Biochemist: The site on this bacterial metal-sulfur cluster biosynthetic enzyme is largely loop, with prolines and greasy side chains lying among polar and charged ones. The problem for a nanobody is how to cover such a chemically mixed surface.

The target sequence: MEKEEAMNIDSLPENLISVFSEVKHPAIASSLIDLGIIRDVTVDARTVRVTFAFPFPDIPIEDVLVSSIADPIRKLGYEIEHAIEVMTDQERDEFLRLETEGWQGL

The starting nanobody: QVQLQESGGGLVQAGGSLRLSCTASGRTAGFPIRGWFRQAPGKEREFVATVNLILDTTDYADSVKGRFTISRDNAKNTVYLQMNSLKPEDTAVYYCAATNPYRYLTEEYVDYWGQGTQVTVSS

In silico complex, binder last:
């Protein structure tokens, strides 16, 4: 447990990979991974830990975004824990610029 | 990228009703927070009503609660403002507005504005 804790999503069990690749943003036809809203995913035995990155604190759709990942993970029989981080100003500006200018689903 | 087009403005007598429409076109999926602002002559633009198309929640300025209703027709990508019991003080240019899903609708966070439609309420 002394190595980097962040894991590549491709190293997860296949059923978990399917959740992260298939769950879409409620307004934009892109996955939360592709939008950069999911920062880290780790799995330890039966517990999945997901870190969300939001452009602002207290966003109106926080619960919907979290539940869209947490609910299917629970249905697969995992426990889920999550943390929320707020993007830095630079990360936020880039995130919002990409949403405005050229997300492939736009 | 997103175009908002208002319609339905006009002249109406006090106590009357109007329905404004705002049809969105372009890349609208990323801007599901919709609403209306208005600007009376000599005054600053003020919030009127909002709908969050993801949550199906609405909110209203105190001055219009109980008289105005915001609604939507997803098939037409259109948001409506039903204005009942109109008063002369409702006279203004009404602007449709849209913003990203990570903000509440305030004037400083609006990403796209319509051109505005005049509503005039005569006494």
């Amino acid at each position: 447990m002394e190595k980097e804790e962040a894991m590549n999503i491709d190293s997860l069990p296949e059923n978990l990979i399917s959740v992260f690749s298939e769950v879409k943003h409620p307004a934009i036809a892109s996955s939360l991974i592709d939008l950069g809203i999911i920062r880290d995913v780790t799995v330890d035995a039966r517990t999945v830990r997901v870190t969300f990155a939001f452009p602002f604190p207290d966003i109106p759709i926080e619960d919907v975004l979290v539940s869209s990942i947490a609910d299917p993970i629970r249905k697969l029989g995992y426990e889920i824990e999550h943390a929320i981080e707020v993007m830095t100003d630079q990360e936020r500006d880039e995130f919002l610029r990409l949403e405005t200018e050229g997300w492939q689903g736009l | 990228q997103v175009q908002l087009q208002e319609s339905g403005g006009g002249l109406v007598q006090a106590g009357g009703s109007l329905r404004l429409s705002c049809t969105a076109s372009g890349r609208t999926a990323g801007f599901p927070i919709r609403g209306w602002f208005r600007q009376a002559p000599g005054k600053e633009r003020e919030f009127v009503a909002t709908v969050n198309l993801i949550l199906d929640t609405t909110d209203y300025a105190d001055s219009v609660k109980g008289r105005f209703t915001i609604s939507r027709d997803n098939a037409k990508n259109t948001v409506y403002l039903q204005m009942n019991s109109l008063k002369p003080e409702d006279t203004a240019v009404y602007y449709c507005a849209a913003t990203n899903p990570y903000r509440y609708l305030t004037e400083e966070y609006v990403d796209y504005w319509g051109q505005g439609t005049q509503v005039t309420v005569s006494s």

Where does it sit to begin with?

Structural biologist: Every structure and outcome here is a prediction, untested at the bench. Numbering is sequential along each chain and follows no antibody scheme. The binder's CDR2 lies against target P26, A27 and I61, while its CDR3 reaches the stretch from target P55 to I61, along with H25, F95 and E99.

Biochemist: What happens with R103→G in the binder's CDR3?

Structural biologist: The calculation strongly disfavors it. The arginine rests against target F56, and with glycine there is no reliable docking. Losing that cover over the aromatic ring, loosening the loop, or both could be responsible.

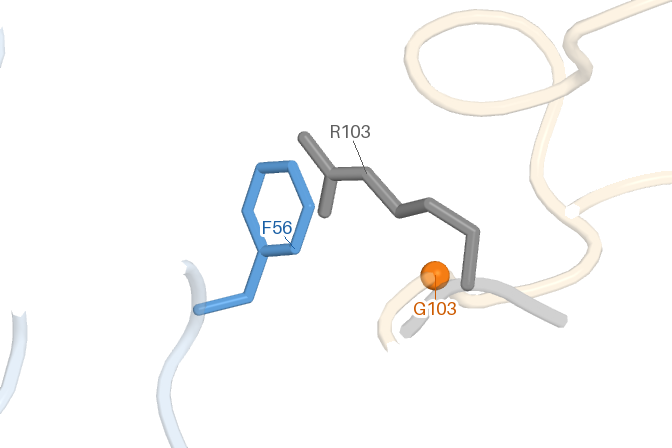
Binder edit R103→G beside target F56, with the old side chain gray, the new one orange and target residues blue. Only one of the repeated predictions is pictured each time, with dashes for its possible hydrogen bonds; the discussion ignores those that don't recur across predictions.

Biochemist: And N52→D/L53→F, in CDR2?

Structural biologist: That pair is favored and becomes the working design. Binder N52 grazes target P60 and I61, whereas the aspartate makes no lasting contact. L53 has no settled partner, but phenylalanine meets target A27, W103 and L106. The pose shifts, bringing binder A29 against target T100 and W103, and binder P32 against that tryptophan too. A larger ring plausibly suits this nonpolar patch, though neither edit is tested alone.

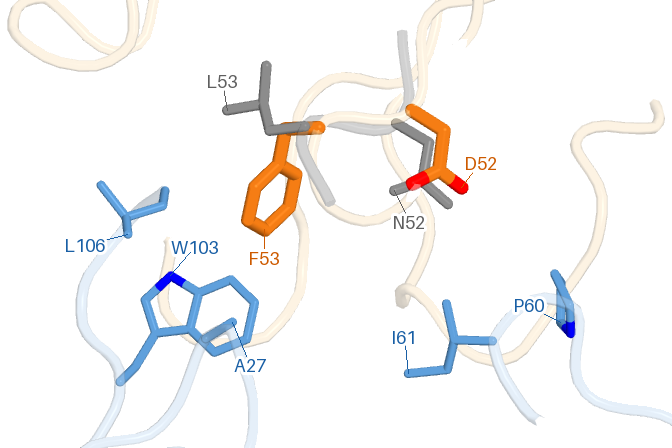
Binder edits N52→D/L53→F with target A27, P60, I61, W103 and L106.

Biochemist: How does I54→L/R103→L fare?

Structural biologist: It is heavily disfavored. Binder I54 sits on target P26 and I61, and binder R103 on target F56; with the leucines, no dependable pose emerges. Leucine is greasy enough for either spot, so shape or the lost charge may matter, but the edits can't be separated.

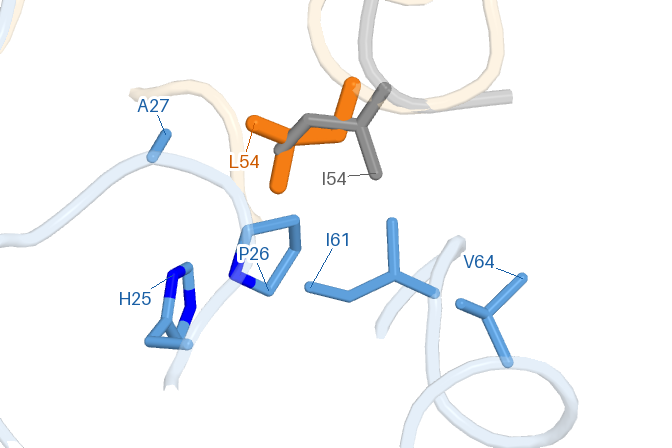
Binder edit I54→L among target H25, P26, A27, I61 and V64.

Biochemist: What about R27→E/F53→Y?

Structural biologist: Strongly disfavored by the calculation. Binder R27, in CDR1, only brushes target T100, while F53 lies against target A27, W103 and L106. The variant has no convincing placement. A hydroxyl may be unwelcome in that greasy patch, or the charge reversal may be at fault.

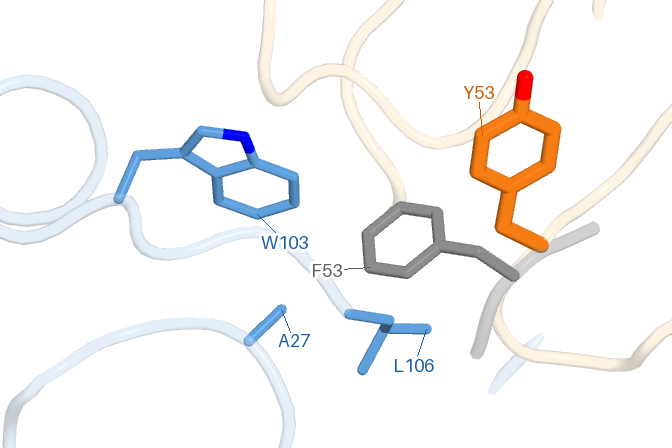
Binder edit F53→Y near target A27, W103 and L106.

Biochemist: Next, P32→M in CDR1 with L55→A in CDR2?

Structural biologist: The calculation favors this candidate, and both edits carry forward. Methionine keeps the proline's contact with target W103. Binder L55 presses on target P60 and I61, whereas alanine just skims them and V64. Binder F53 gives up target A27 and W103, but I54 gains target L106, and the framework's K76 leans on that terminal leucine and hydrogen-bonds to its backbone. Perhaps less bulk lets the loops settle differently, though the methionine could contribute as much.

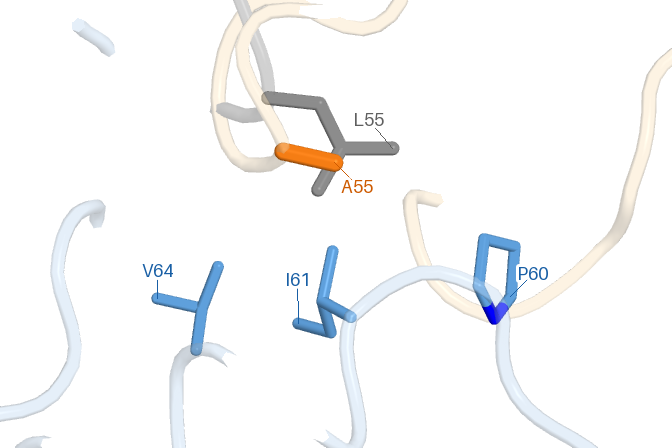
Binder edit L55→A beside target P60, I61 and V64.

Biochemist: What does T28→P/Y104→F do?

Structural biologist: It is disfavored. Binder residue 28 grazes target W103 either way, and phenylalanine at 104 rests on target P60 as tyrosine does. The losses lie elsewhere: binder I54 leaves target L106, and K76 loses its hydrogen bond there. The local contacts don't reveal which edit causes that.

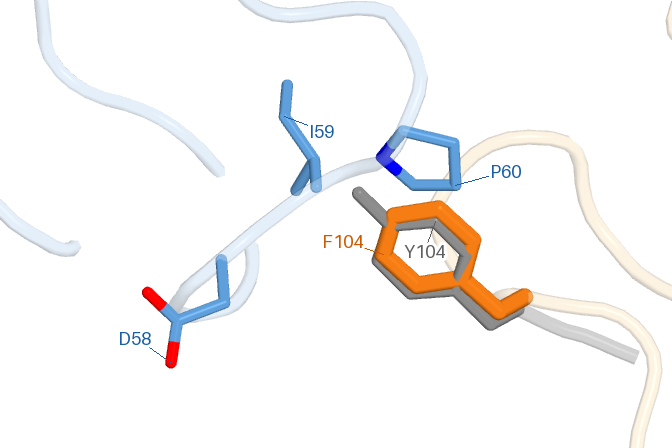
Binder edit Y104→F with target D58, I59 and P60.

Biochemist: And G30→Y with D52→N, which restores the starting asparagine?

Structural biologist: The calculation disfavors that by a wide margin. Binder G30 lightly touches target E99 and W103, while the tyrosine finds no stable partner. Residue 52 stays at the fringe of target P60 and I61. Binder A29 loses target W103, and the I54 packing and K76 hydrogen bond at target L106 go too. A big ring may displace CDR1, but the reversion could share the blame.

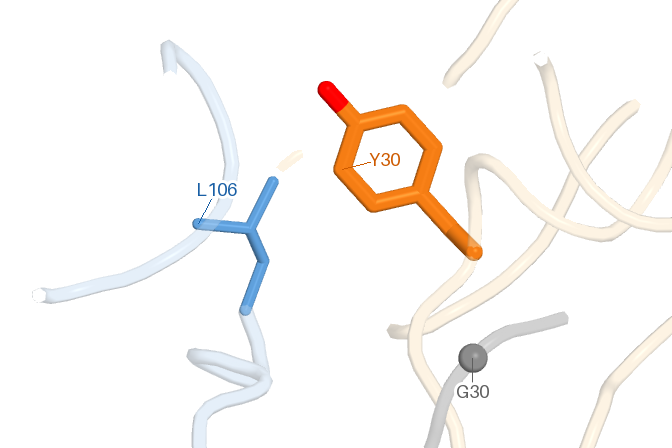
Binder edit G30→Y with target L106, the old binder laid onto the new pose.

Biochemist: How about F31→Y/Y104→R?

Structural biologist: Sharply disfavored. Binder F31 is marginal to target W103, Y104 lies on target P60, and the edited nanobody can't be placed with confidence. Aromatic rings stack well on proline, which arginine may fail to reproduce, although the edit at 31 clouds that reading.

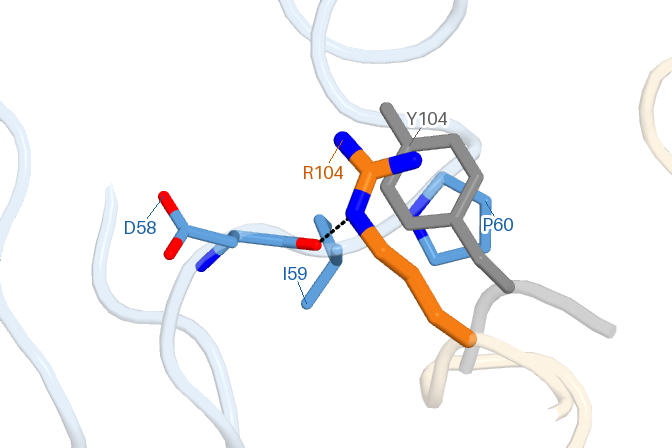
Binder edit Y104→R near target D58, I59 and P60.

Biochemist: What about V110→A alone, in CDR3?

Structural biologist: It is strongly disfavored by the calculation. Neither side chain makes sustained contact with the target, yet the interface rearranges. Binder I33 gains target P60 and binder P101 gains target I61, while the binder's A29, M32 and I54 lose the target's T100, W103 and L106, respectively. I would infer that the valine supports the loop from within the nanobody.

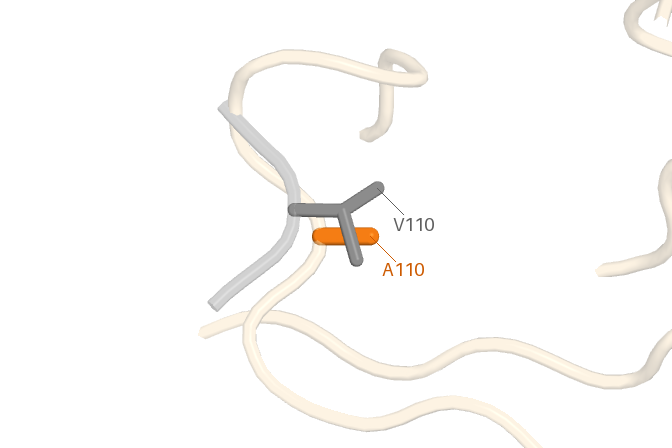
Binder edit V110→A, with no target residue close enough to be drawn.

Biochemist: And A29→L/G30→F in CDR1?

Structural biologist: The calculation strongly disfavors the pair. Binder A29 fits against target T100 and W103, with G30 skimming target E99 and W103. Enlarging both leaves no credible pose, possibly because the loop runs too close to the target to take the bulk.

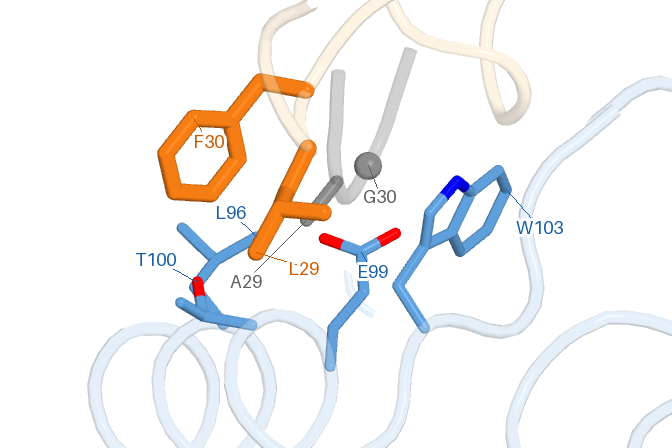
Binder edits A29→L/G30→F with target L96, E99, T100 and W103.

Biochemist: What comes of G30→D/P101→G?

Structural biologist: Again heavily disfavored. In the working design, binder P101 lies on target W103 and G30 is near target E99; the variant has no trustworthy pose. Aspartate could repel that glutamate, while glycine removes both the proline's packing surface and its stiffness. Either might suffice.

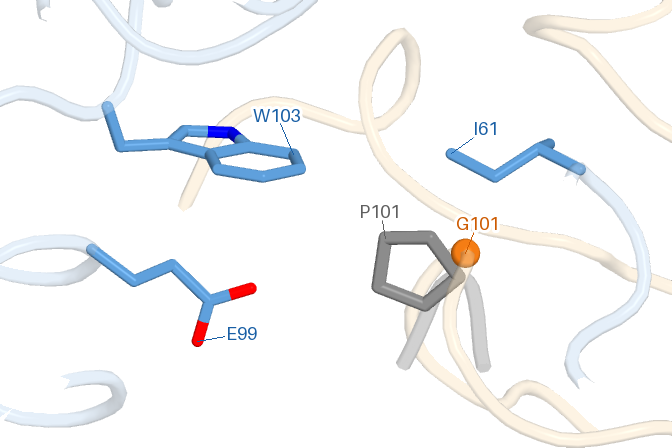
Binder edit P101→G with target I61, E99 and W103.

Biochemist: How does I54→W/A55→Q turn out?

Structural biologist: It is disfavored, and by a lot. Binder I54 nestles among target P26, I61, V64 and L106, and A55 borders target P60, I61 and V64. With the replacements, no clear docking remains. Tryptophan may overfill the space, and glutamine brings a polar amide to a greasy surface.

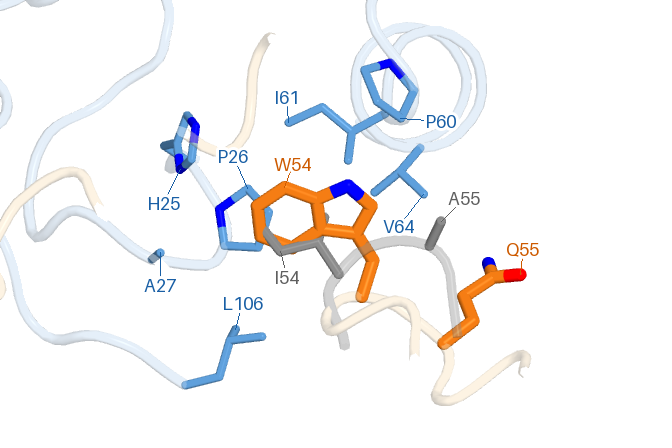
Binder edits I54→W/A55→Q with target H25, P26, A27, P60, I61, V64 and L106, the variant laid onto the earlier design's pose.

Biochemist: And F53→H/Y102→L?

Structural biologist: The calculation strongly disfavors it. Binder F53 touches target L106. Binder Y102, in CDR3, is surrounded by target P55, F56, I59, I61, F95 and E99, and hydrogen-bonds to H25 and E99. The variant yields no reliable pose. Leucine can't supply that polar chemistry, though histidine also makes position 53 less greasy.

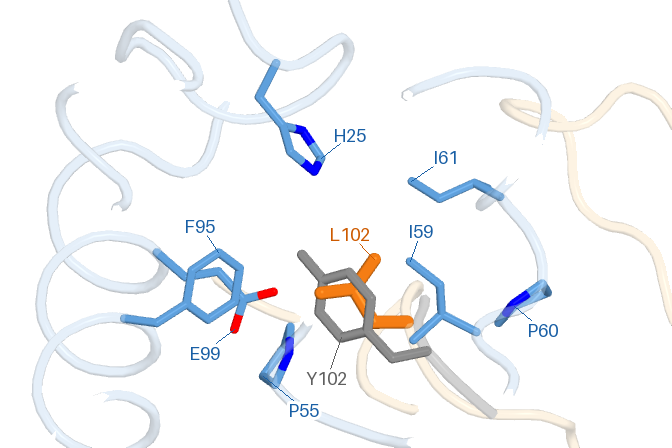
Binder edit Y102→L among target H25, P55, I59, P60, I61, F95 and E99.

Biochemist: What about Y102→I by itself?

Structural biologist: Strongly disfavored as well. The tyrosine's packing and hydrogen bonds give way to no settled pose, so an edit here alone can undo the modelled complex. Isoleucine is presumably too short for the pocket, and it offers nothing to target H25 or E99.

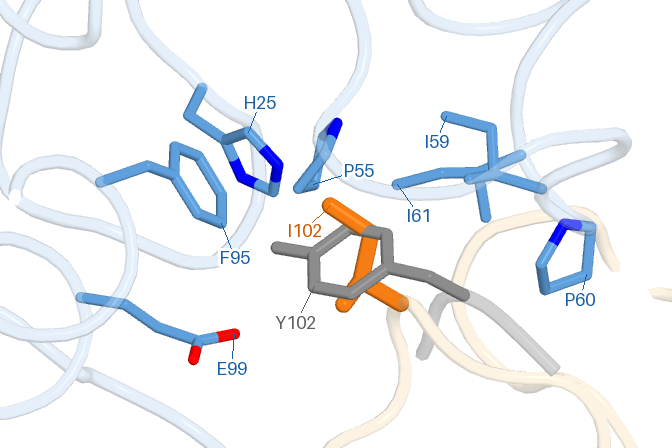
Binder edit Y102→I among target H25, P55, I59, P60, I61, F95 and E99.

Biochemist: And Y102→F, which removes only the hydroxyl?

Structural biologist: That too is heavily disfavored by the calculation. The ring stays in the pocket, against target H25, P55, F56, I59, I61, L65 and F95, but its hydrogen bonds to H25 and E99 vanish. Binder N100 now bonds to target E99 and Y104 reaches target D58, without making up the loss. This is the cleanest sign that the hydroxyl matters.

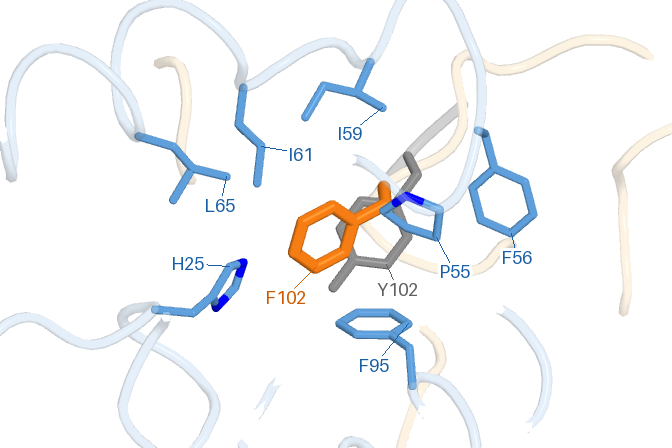
Binder edit Y102→F among target H25, P55, F56, I59, I61, L65 and F95.

Biochemist: What happens with D52→N/Y102→L?

Structural biologist: The calculation disfavors it severely. Binder residue 52 still grazes target P60 and I61. Leucine packs against target P55, F56, I59, I61 and F95, without the tyrosine's hydrogen bonds. Binder N100 bonds to target E99, M32 gains target L106 and I54 gains target A27, but L106 loses its packing with binder R72 and its hydrogen bond from K76. Even allowing for the reversion, greasy filling seems insufficient here.

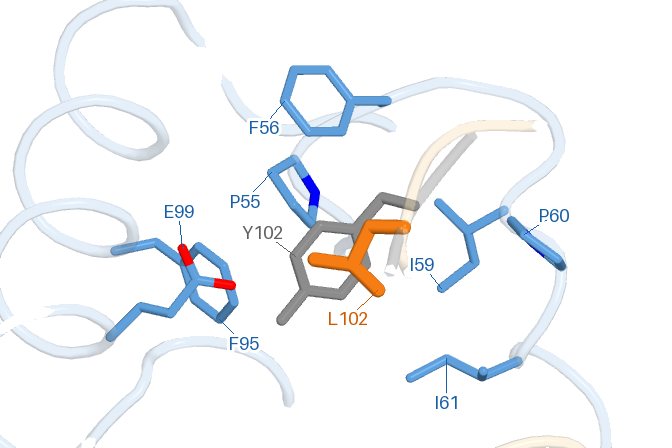
Binder edit Y102→L among target P55, F56, I59, P60, I61, F95 and E99.

Biochemist: And N100→T in the binder's CDR3?

Structural biologist: It is favored by the calculation and joins the working design. Asparagine and threonine both just brush target F56, so the contacts don't explain the gain. The branched threonine might steady the loop leading into Y102, but that is conjecture.

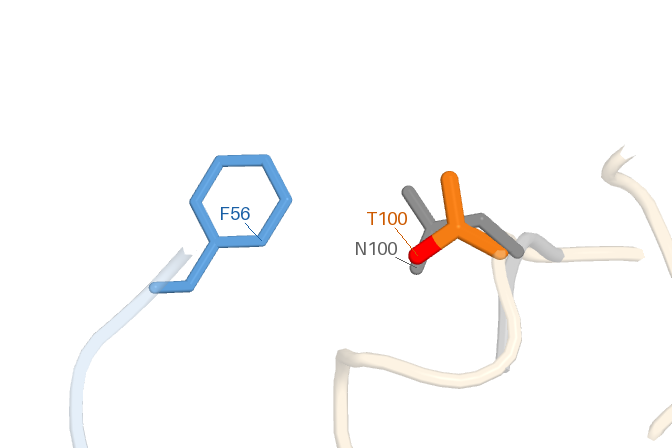
Binder edit N100→T beside target F56.

Biochemist: Which design comes out best overall?

Structural biologist: The one carrying P32→M/N52→D/L53→F/L55→A/N100→T. It is strongly favored over the start, with a confidently predicted interface.

Its sequence: QVQLQESGGGLVQAGGSLRLSCTASGRTAGFMIRGWFRQAPGKEREFVATVDFIADTTDYADSVKGRFTISRDNAKNTVYLQMNSLKPEDTAVYYCAATTPYRYLTEEYVDYWGQGTQVTVSS

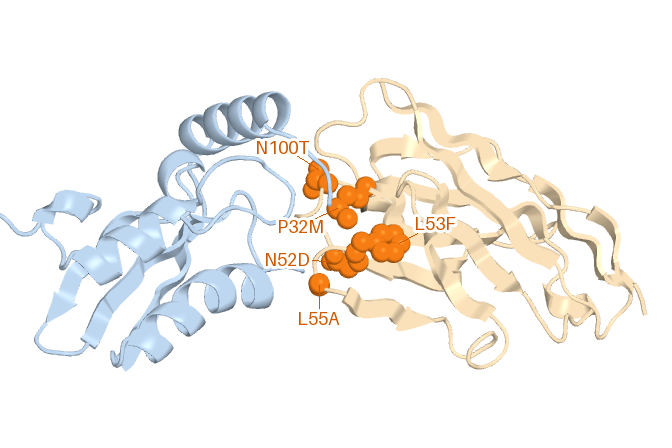
The whole final complex, with the target pale blue, the binder pale orange and side chains that differ from the start as orange spheres.

Biochemist: So what does this target want from a binder?

Structural biologist: Above all, the predictions favor tyrosine at binder 102, its ring in the pocket lined by target P55, F56, I59, I61 and F95, and its hydroxyl serving H25 and E99. Around it, they favor the binder's long R103 side chain over target F56, aromatic Y104 on target I59 and P60, and threonine at binder 100.

Target W103 is covered by the binder's nonpolar A29, M32 and P101. Binder I54 offers a medium-sized greasy side chain to target P26, I61 and L106, and K76 hydrogen-bonds to the backbone of that leucine. The favored CDR2 also has aspartate at 52, phenylalanine at 53 and alanine at 55, though these come from paired edits.

The clearest things to avoid are purely nonpolar replacements for binder Y102, glycine at 103, and trimming V110, even though it lies off the interface. More tentatively, since those edits come in pairs, the predictions argue against bulk at binder 29, 30 and 54, and against polar rings at 53.